User: My starting design is an antibody Fv against a putative PIN-family toxin from a Flavobacteriaceae toxin-antitoxin system. How does it sit?

Starting design: VH: QVQLVQSGAEVKKPGASVKVSCKASGYTFTDYAIHWVRQAPGQGLEYMGWIDPEDGETNYAQKFQGRVTMTRDTSISTVYMEVRRLRSDDTAVYYCATEQHFFGVWGQGTLVTVSS VL: DIVMTQSPSSLSASVGDRVTITCRASQNIAFYLHWYQHEPGKAPKLLIYAATNLRGGVTSRFSGSGSGTDFTLTISTLQPEDFATYYCLQNVKFRLTFGGGTKVDIK

Target: MKKEKIILDTNLWISFIISDKLKSLDIILKENNVKFLYSSHLLEEIDNVIRRPKFKKYFSESNWYLLIELFTTYGIQIDVVSNLAICRDSKDNFLLNLAIDGKADFLITGDNDLLVLEKIENTRIVTFSDYINNKPIK

Model: Every structure and binding outcome here is computed rather than measured. H: and L: mark the antibody's heavy and light chains, target residues have no prefix, and numbering is sequential along each chain.

In CDR-H3, H:Phe102 lies against Leu43, Glu44 and Asp47, while H:His101 hydrogen-bonds to Glu44 and Asn48. H:Tyr32 meets Asn48, Arg51 and Arg52, and H:Asp52 and H:Glu57 form salt bridges with Lys56. CDR-L1 covers the hydrophobic Leu43, Trp64, Ile68 and Phe71. L:Asn53 hydrogen-bonds to Gln77, the CDR-L3 backbone to Arg51, and L:Lys93 pairs with Glu61.

User: Is binding gained or reduced with H:D31T, L:Q27L and L:N28D?

Model: Greatly reduced, the prediction says. H:Thr31 sits more closely against Arg52, but L:Leu27 can only rest on Tyr65, where glutamine makes a hydrogen bond. L:Asp28 stays peripheral. The lost bond may matter, though the substitutions aren't separated. The start remains the current lead.

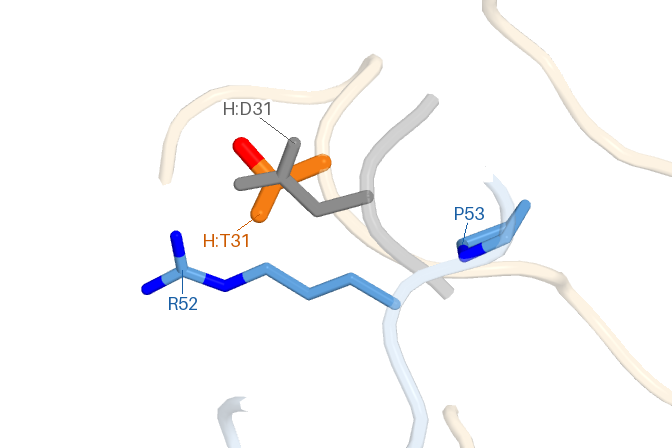
H:D31T beside Arg52 and Pro53, with the old side chain gray, the new one orange and target residues blue. Each close-up shows one of several predicted models, with close polar atoms joined by dashes; the text follows the consensus of the predictions, so the two can differ.

User: Would H:D31Q, L:Y49I and L:F94L help or hurt the interaction?

Model: Hurt badly, as modelled. In the current lead, H:Asp31 grazes the target, L:Tyr49 touches Ser40, and L:Phe94 lies against Arg51 and Lys56. The variant cannot be placed reliably, so its contacts offer no explanation.

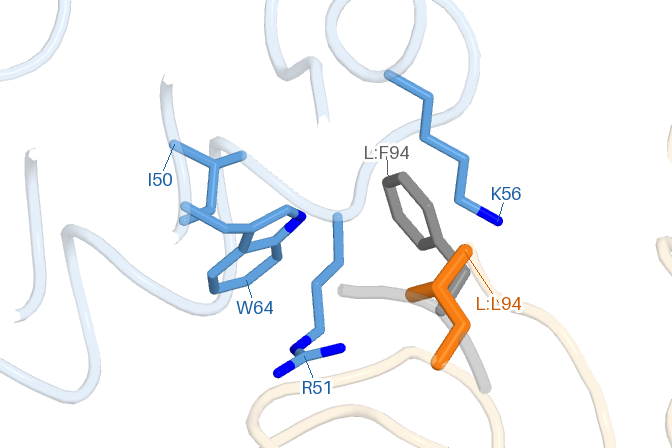
L:F94L with Ile50, Arg51, Lys56 and Trp64.

User: Would a design with L:I29L, L:A30S and L:Y49F bind more weakly than the current lead, or more strongly?

Model: Probably neither; they are predicted to be roughly equal. L:Leu29 still skims Ile68, L:Ser30 still rests on it, and L:Phe49 keeps the Ser40 contact. L:Tyr32 picks up Asp47. These conservative changes seem tolerated together, but aren't kept.

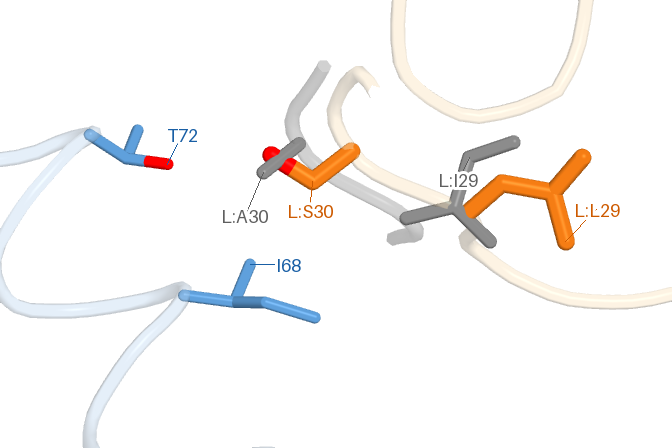
L:A30S and L:I29L near Ile68 and Thr72.

User: Is binding gained or reduced with H:H101Q, H:F102W and L:Y49D?

Model: Sharply reduced in the prediction. The original residues contact Ser40, Leu43, Glu44, Asp47 and Asn48, and no dependable arrangement emerges for their replacements. Extra bulk, or negative charge near an acidic stretch, could be responsible, but that is conjecture.

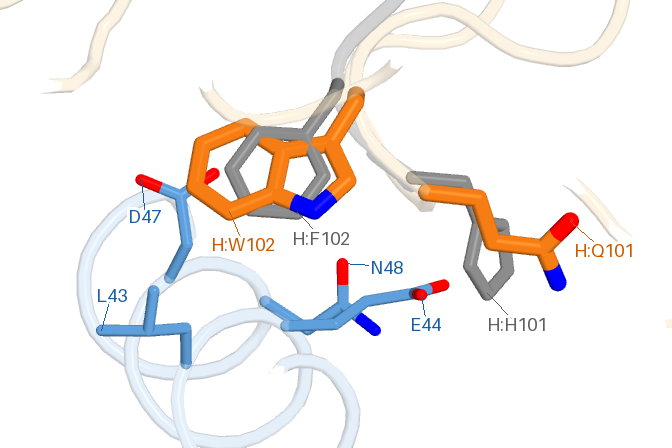
H:F102W and H:H101Q with Leu43, Glu44, Asp47 and Asn48.

User: Would H:F102L alone help or hurt?

Model: Hurt, by the computed result. Phenylalanine spans Leu43, Glu44 and Asp47, whereas leucine reaches only Asp47. A new salt bridge from H:Glu99 to Arg51 and a hydrogen bond from L:Thr52 to Gln77 don't compensate. The broad, flat ring probably covers this helix better than a branched side chain.

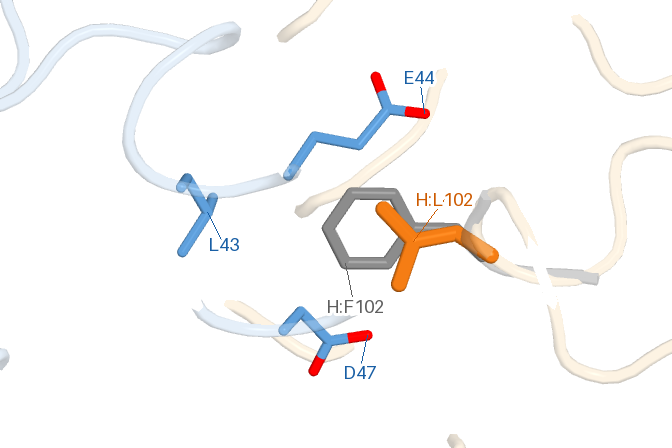
H:F102L beside Leu43, Glu44 and Asp47.

User: Would the L:N53D design be a weaker or stronger binder?

Model: Much weaker, the prediction suggests, so the start is still the current lead. Asparagine touches Ser40 and hydrogen-bonds to Gln77; the variant has no trustworthy placement. Aspartate is nearly the same shape, which points to its negative charge or its inability to donate a side-chain hydrogen bond.

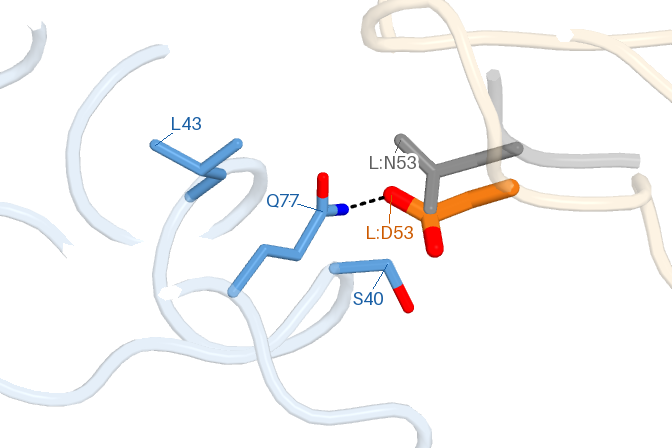
L:N53D with Ser40, Leu43 and Gln77.

User: Is binding gained or reduced with H:D52I?

Model: Gained, as predicted here. Aspartate touches Pro53 and forms a salt bridge with Lys56. Isoleucine gives up that bridge and nestles against both residues. Proline's ring and lysine's hydrocarbon stem plausibly suit a nonpolar partner, and an exposed salt bridge is often worth little because water competes for both charges. This design becomes the current lead.

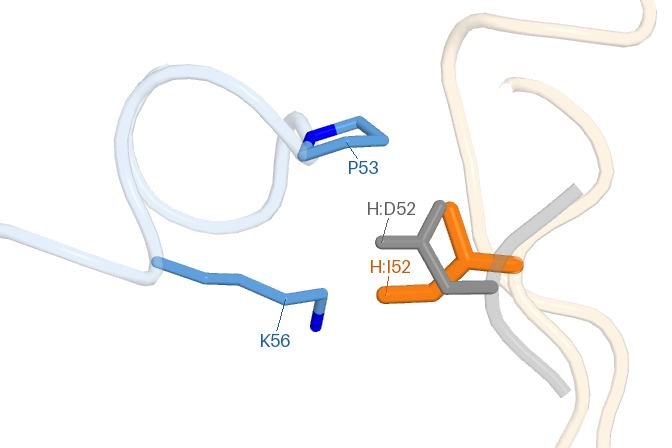
H:D52I beside Pro53 and Lys56.

User: Would adding H:T30I, H:D31Q and L:Y49T help or hurt?

Model: They are expected to hurt considerably. Both heavy-chain positions stay at the fringe, while the shorter L:Thr49 hardly reaches Ser40. H:Tyr32 loses its hydrogen bond to the Asn48 backbone and its Arg51 contact, and L:Asn53 loses its bond to Gln77. Gains elsewhere, including a salt bridge from H:Glu99 to Arg51, apparently fall short.

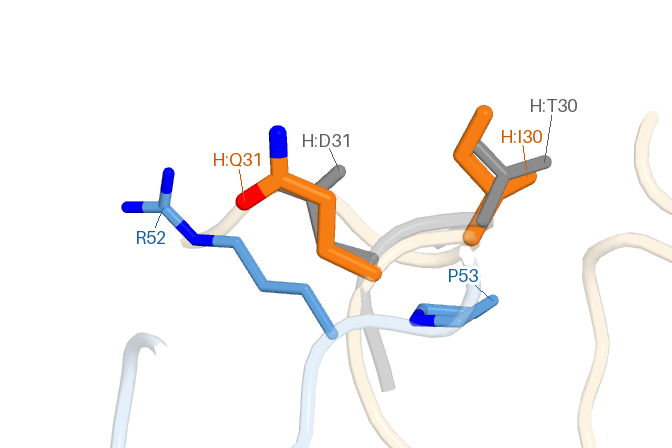
H:D31Q and H:T30I near Arg52 and Pro53.

User: Would L:N28R with L:V92G bind more weakly or more strongly than the current lead?

Model: More weakly, going by the model. L:Arg28 trades contact with Ile68 for a salt bridge to Glu69. L:Gly92 makes a backbone hydrogen bond to Trp64 but lacks valine's packing against Trp64 and Ile68, and neighbouring L:Lys93 loses its backbone bond to Arg51. Uncovering the hydrophobic patch may cost more than the polar contacts return.

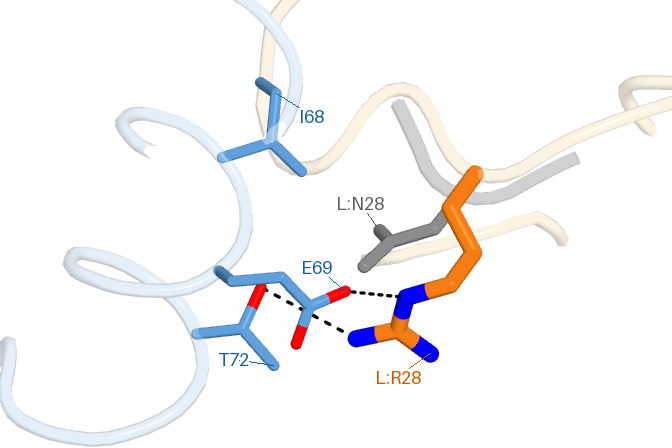
L:N28R with Ile68, Glu69 and Thr72.

User: Is binding gained or reduced with L:Q27A, L:Y32R and L:V92L?

Model: Predicted binding is heavily reduced. In the current lead, L:Gln27 hydrogen-bonds to Tyr65, L:Tyr32 to Asp47, and both L:Tyr32 and L:Val92 cover Trp64 and Ile68. The variant's position is too uncertain to give contacts. Arginine may suit that greasy surface poorly, but any of the substitutions could contribute.

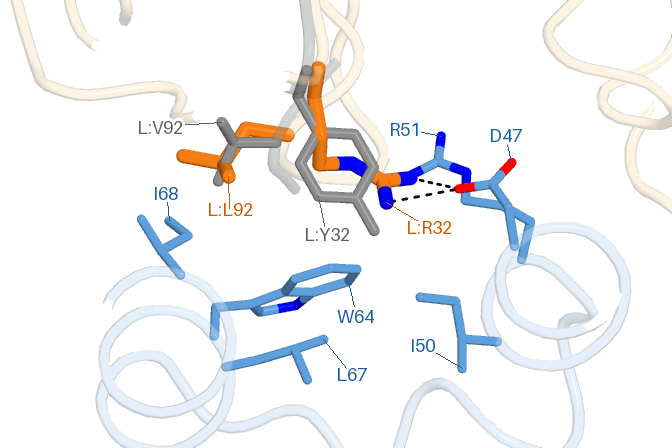
L:Y32R and L:V92L with Asp47, Arg51, Trp64 and Ile68.

User: Would L:F31Y, L:Y32F and L:F94Y help or hurt?

Model: Help, according to the prediction. L:Tyr31 retains Leu43 and Phe71. L:Phe32 gives up the hydrogen bond to Asp47, keeps Trp64 and Ile68, and adds Arg51. L:Tyr94 holds only Lys56, letting go of Arg51, Phe59 and Trp64. Lys56 pairs with H:Glu57 again and leaves H:Ile52, while L:Gln27 leaves Tyr65.

These mixed changes don't single out a cause, although each substituted position stays aromatic. All three substitutions join H:D52I in the current lead.

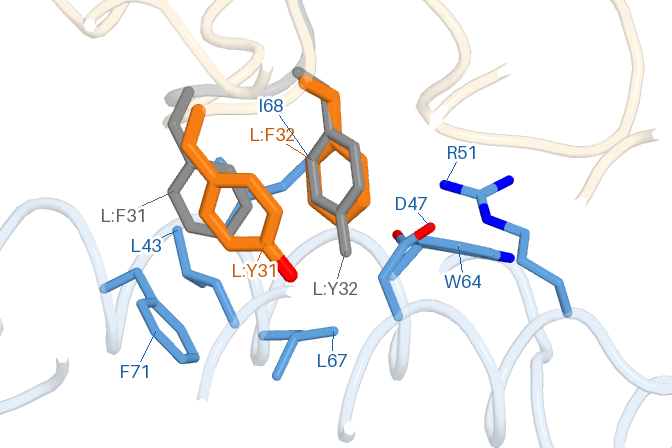
L:Y32F and L:F31Y with Leu43, Asp47, Arg51, Trp64, Ile68 and Phe71.

User: Would the L:V92H design be weaker or stronger?

Model: Far weaker, as modelled. Histidine touches Ile68 as valine does, but elsewhere H:Tyr32 leaves Arg51, and hydrogen bonds disappear between H:His101 and Asn48 and between L:Asn28 and Thr72. The larger, more polar ring may nudge the whole interface.

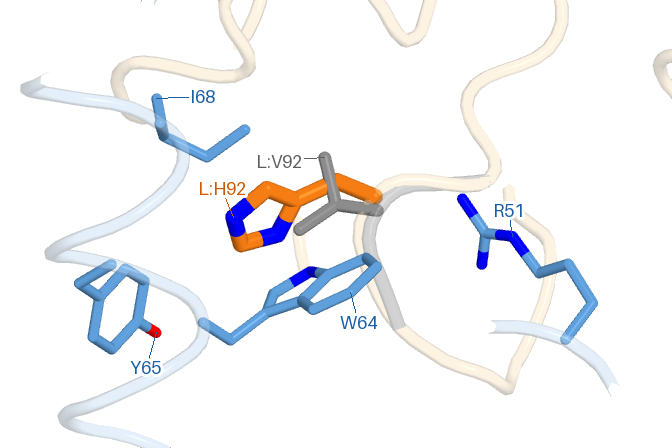
L:V92H among Arg51, Trp64, Tyr65 and Ile68.

User: Is binding gained or reduced with H:F102Y?

Model: Greatly reduced, by the computation. Tyrosine keeps Glu44 and Asp47 and adds hydrogen bonds to the backbone of Leu43 and Glu44, yet loses phenylalanine's packing against Leu43. Burying a hydroxyl means stripping off its water and finding room for it, which the new bonds may not repay.

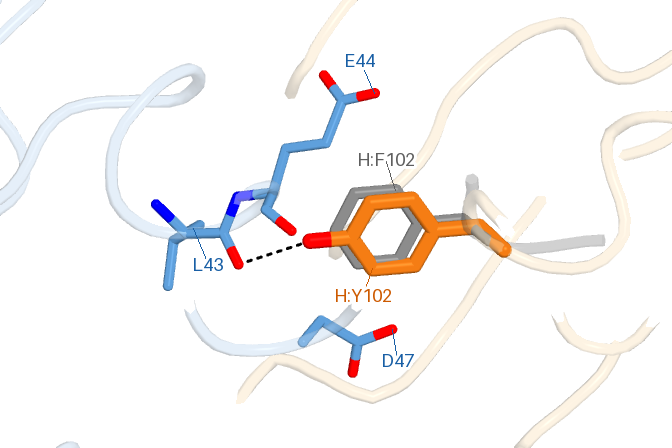
H:F102Y beside Leu43, Glu44 and Asp47.

User: Would L:Y31L and L:N53S help or hurt?

Model: Hurt a great deal, the model indicates. L:Leu31 keeps Leu43 but exchanges Phe71 for Tyr38. L:Ser53 preserves the Gln77 hydrogen bond but loses Ser40. L:Phe32 also leaves Arg51, though L:Gln27 regains its bond to Tyr65. The smaller side chains may fill their sites less well, but their effects can't be separated.

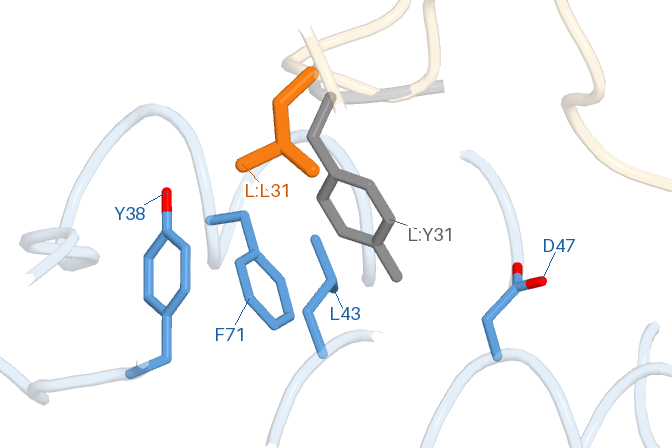
L:Y31L with Tyr38, Leu43, Asp47 and Phe71.

User: Would H:Y32F, H:Q100D and H:F102M make a weaker or stronger binder than the current lead?

Model: A much weaker one is expected. H:Phe32 keeps tyrosine's packing without its bond to the Asn48 backbone, and H:Asp100 only brushes Asn48, as glutamine does. H:Met102 retains Asp47 but loses Leu43 and Glu44, and H:His101 loses its bond to Glu44. The resemblance to H:F102L suggests that the missing ring contributes.

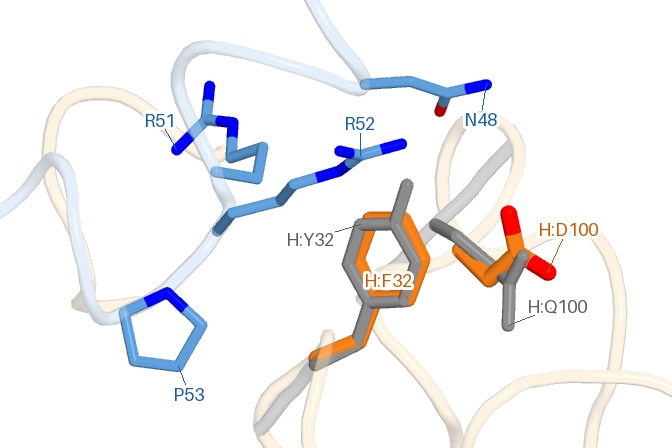
H:Y32F and H:Q100D near Asn48, Arg51, Arg52 and Pro53.

User: Is binding gained or reduced with H:Y32F and H:E99D?

Model: Gained, in the prediction. H:Phe32 releases Asn48 but stays against Arg51 and Arg52, and the shorter H:Asp99 largely withdraws from Arg51. H:His101 loses its hydrogen bonds to Glu44 and Asn48. In exchange, H:Asp31 forms a salt bridge with Arg52, L:Phe32 reaches Ile50, and L:Tyr49 hydrogen-bonds to Glu44. The benefit may come from this resettling, and neither substitution can be credited alone. Both are kept.

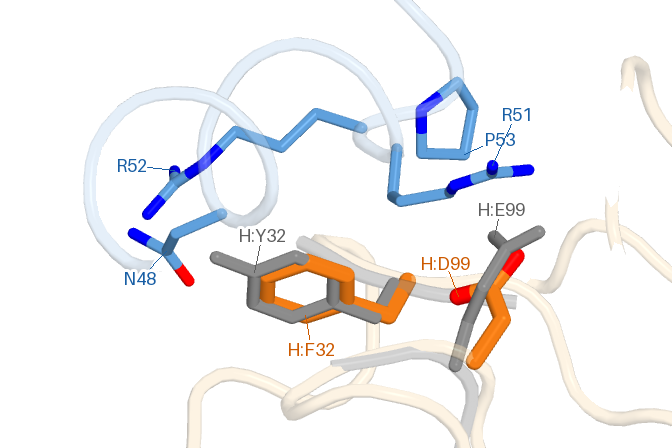
H:Y32F and H:E99D near Asn48, Arg51, Arg52 and Pro53.

User: Which design is best overall?

Model: The one carrying H:Y32F, H:D52I, H:E99D, L:F31Y, L:Y32F and L:F94Y. It is predicted to bind far better than the start, with a confidently modelled interface.

Final design: VH: QVQLVQSGAEVKKPGASVKVSCKASGYTFTDFAIHWVRQAPGQGLEYMGWIIPEDGETNYAQKFQGRVTMTRDTSISTVYMEVRRLRSDDTAVYYCATDQHFFGVWGQGTLVTVSS VL: DIVMTQSPSSLSASVGDRVTITCRASQNIAYFLHWYQHEPGKAPKLLIYAATNLRGGVTSRFSGSGSGTDFTLTISTLQPEDFATYYCLQNVKYRLTFGGGTKVDIK

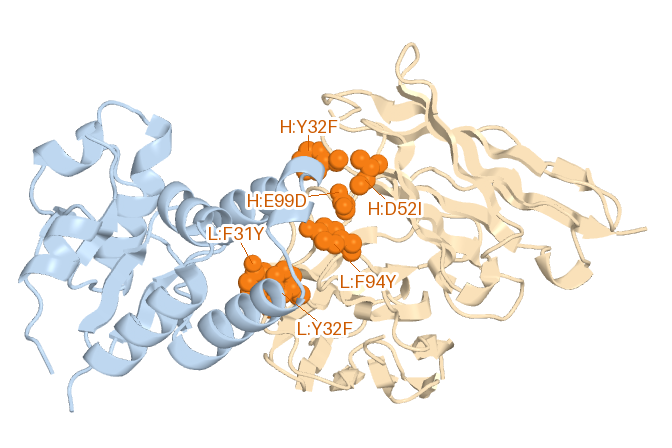
The whole final complex, with the target pale blue, the binder pale orange and side chains that differ from the start as orange spheres.

User: What does this target want from a binder?

Model: The predictions favor aromatic and nonpolar cover over its helices. That means H:Phe102 against Glu44 and Asp47, L:Tyr31 over Leu43 and Phe71, and L:Phe32 among Ile50, Arg51, Trp64 and Ile68. Compact L:Val92 suits Ile68, and nonpolar H:Ile52 suits Pro53. The rings of H:Phe32 and L:Tyr94 lie along basic side chains. Support is most direct for H:Ile52, H:Phe102 and L:Val92, where single substitutions isolate the effect.

Around that core, they favor the neutral amide of L:Asn53 at Ser40 and Gln77. The best design also pairs H:Asp31 with Arg52, H:Glu57 with Lys56 and L:Lys93 with Glu61, and has hydrogen bonds from L:Tyr49 to Glu44 and from the CDR-L3 backbone to Arg51.

They disfavor replacing H:Phe102 with leucine or tyrosine, L:Asn53 with aspartate, or L:Val92 with histidine. Designs that remove the ring at L:31, L:32, L:49 or L:94 also fare poorly, though always alongside other changes. Above all, the predictions argue against giving up close nonpolar packing just to add a hydrogen bond or salt bridge.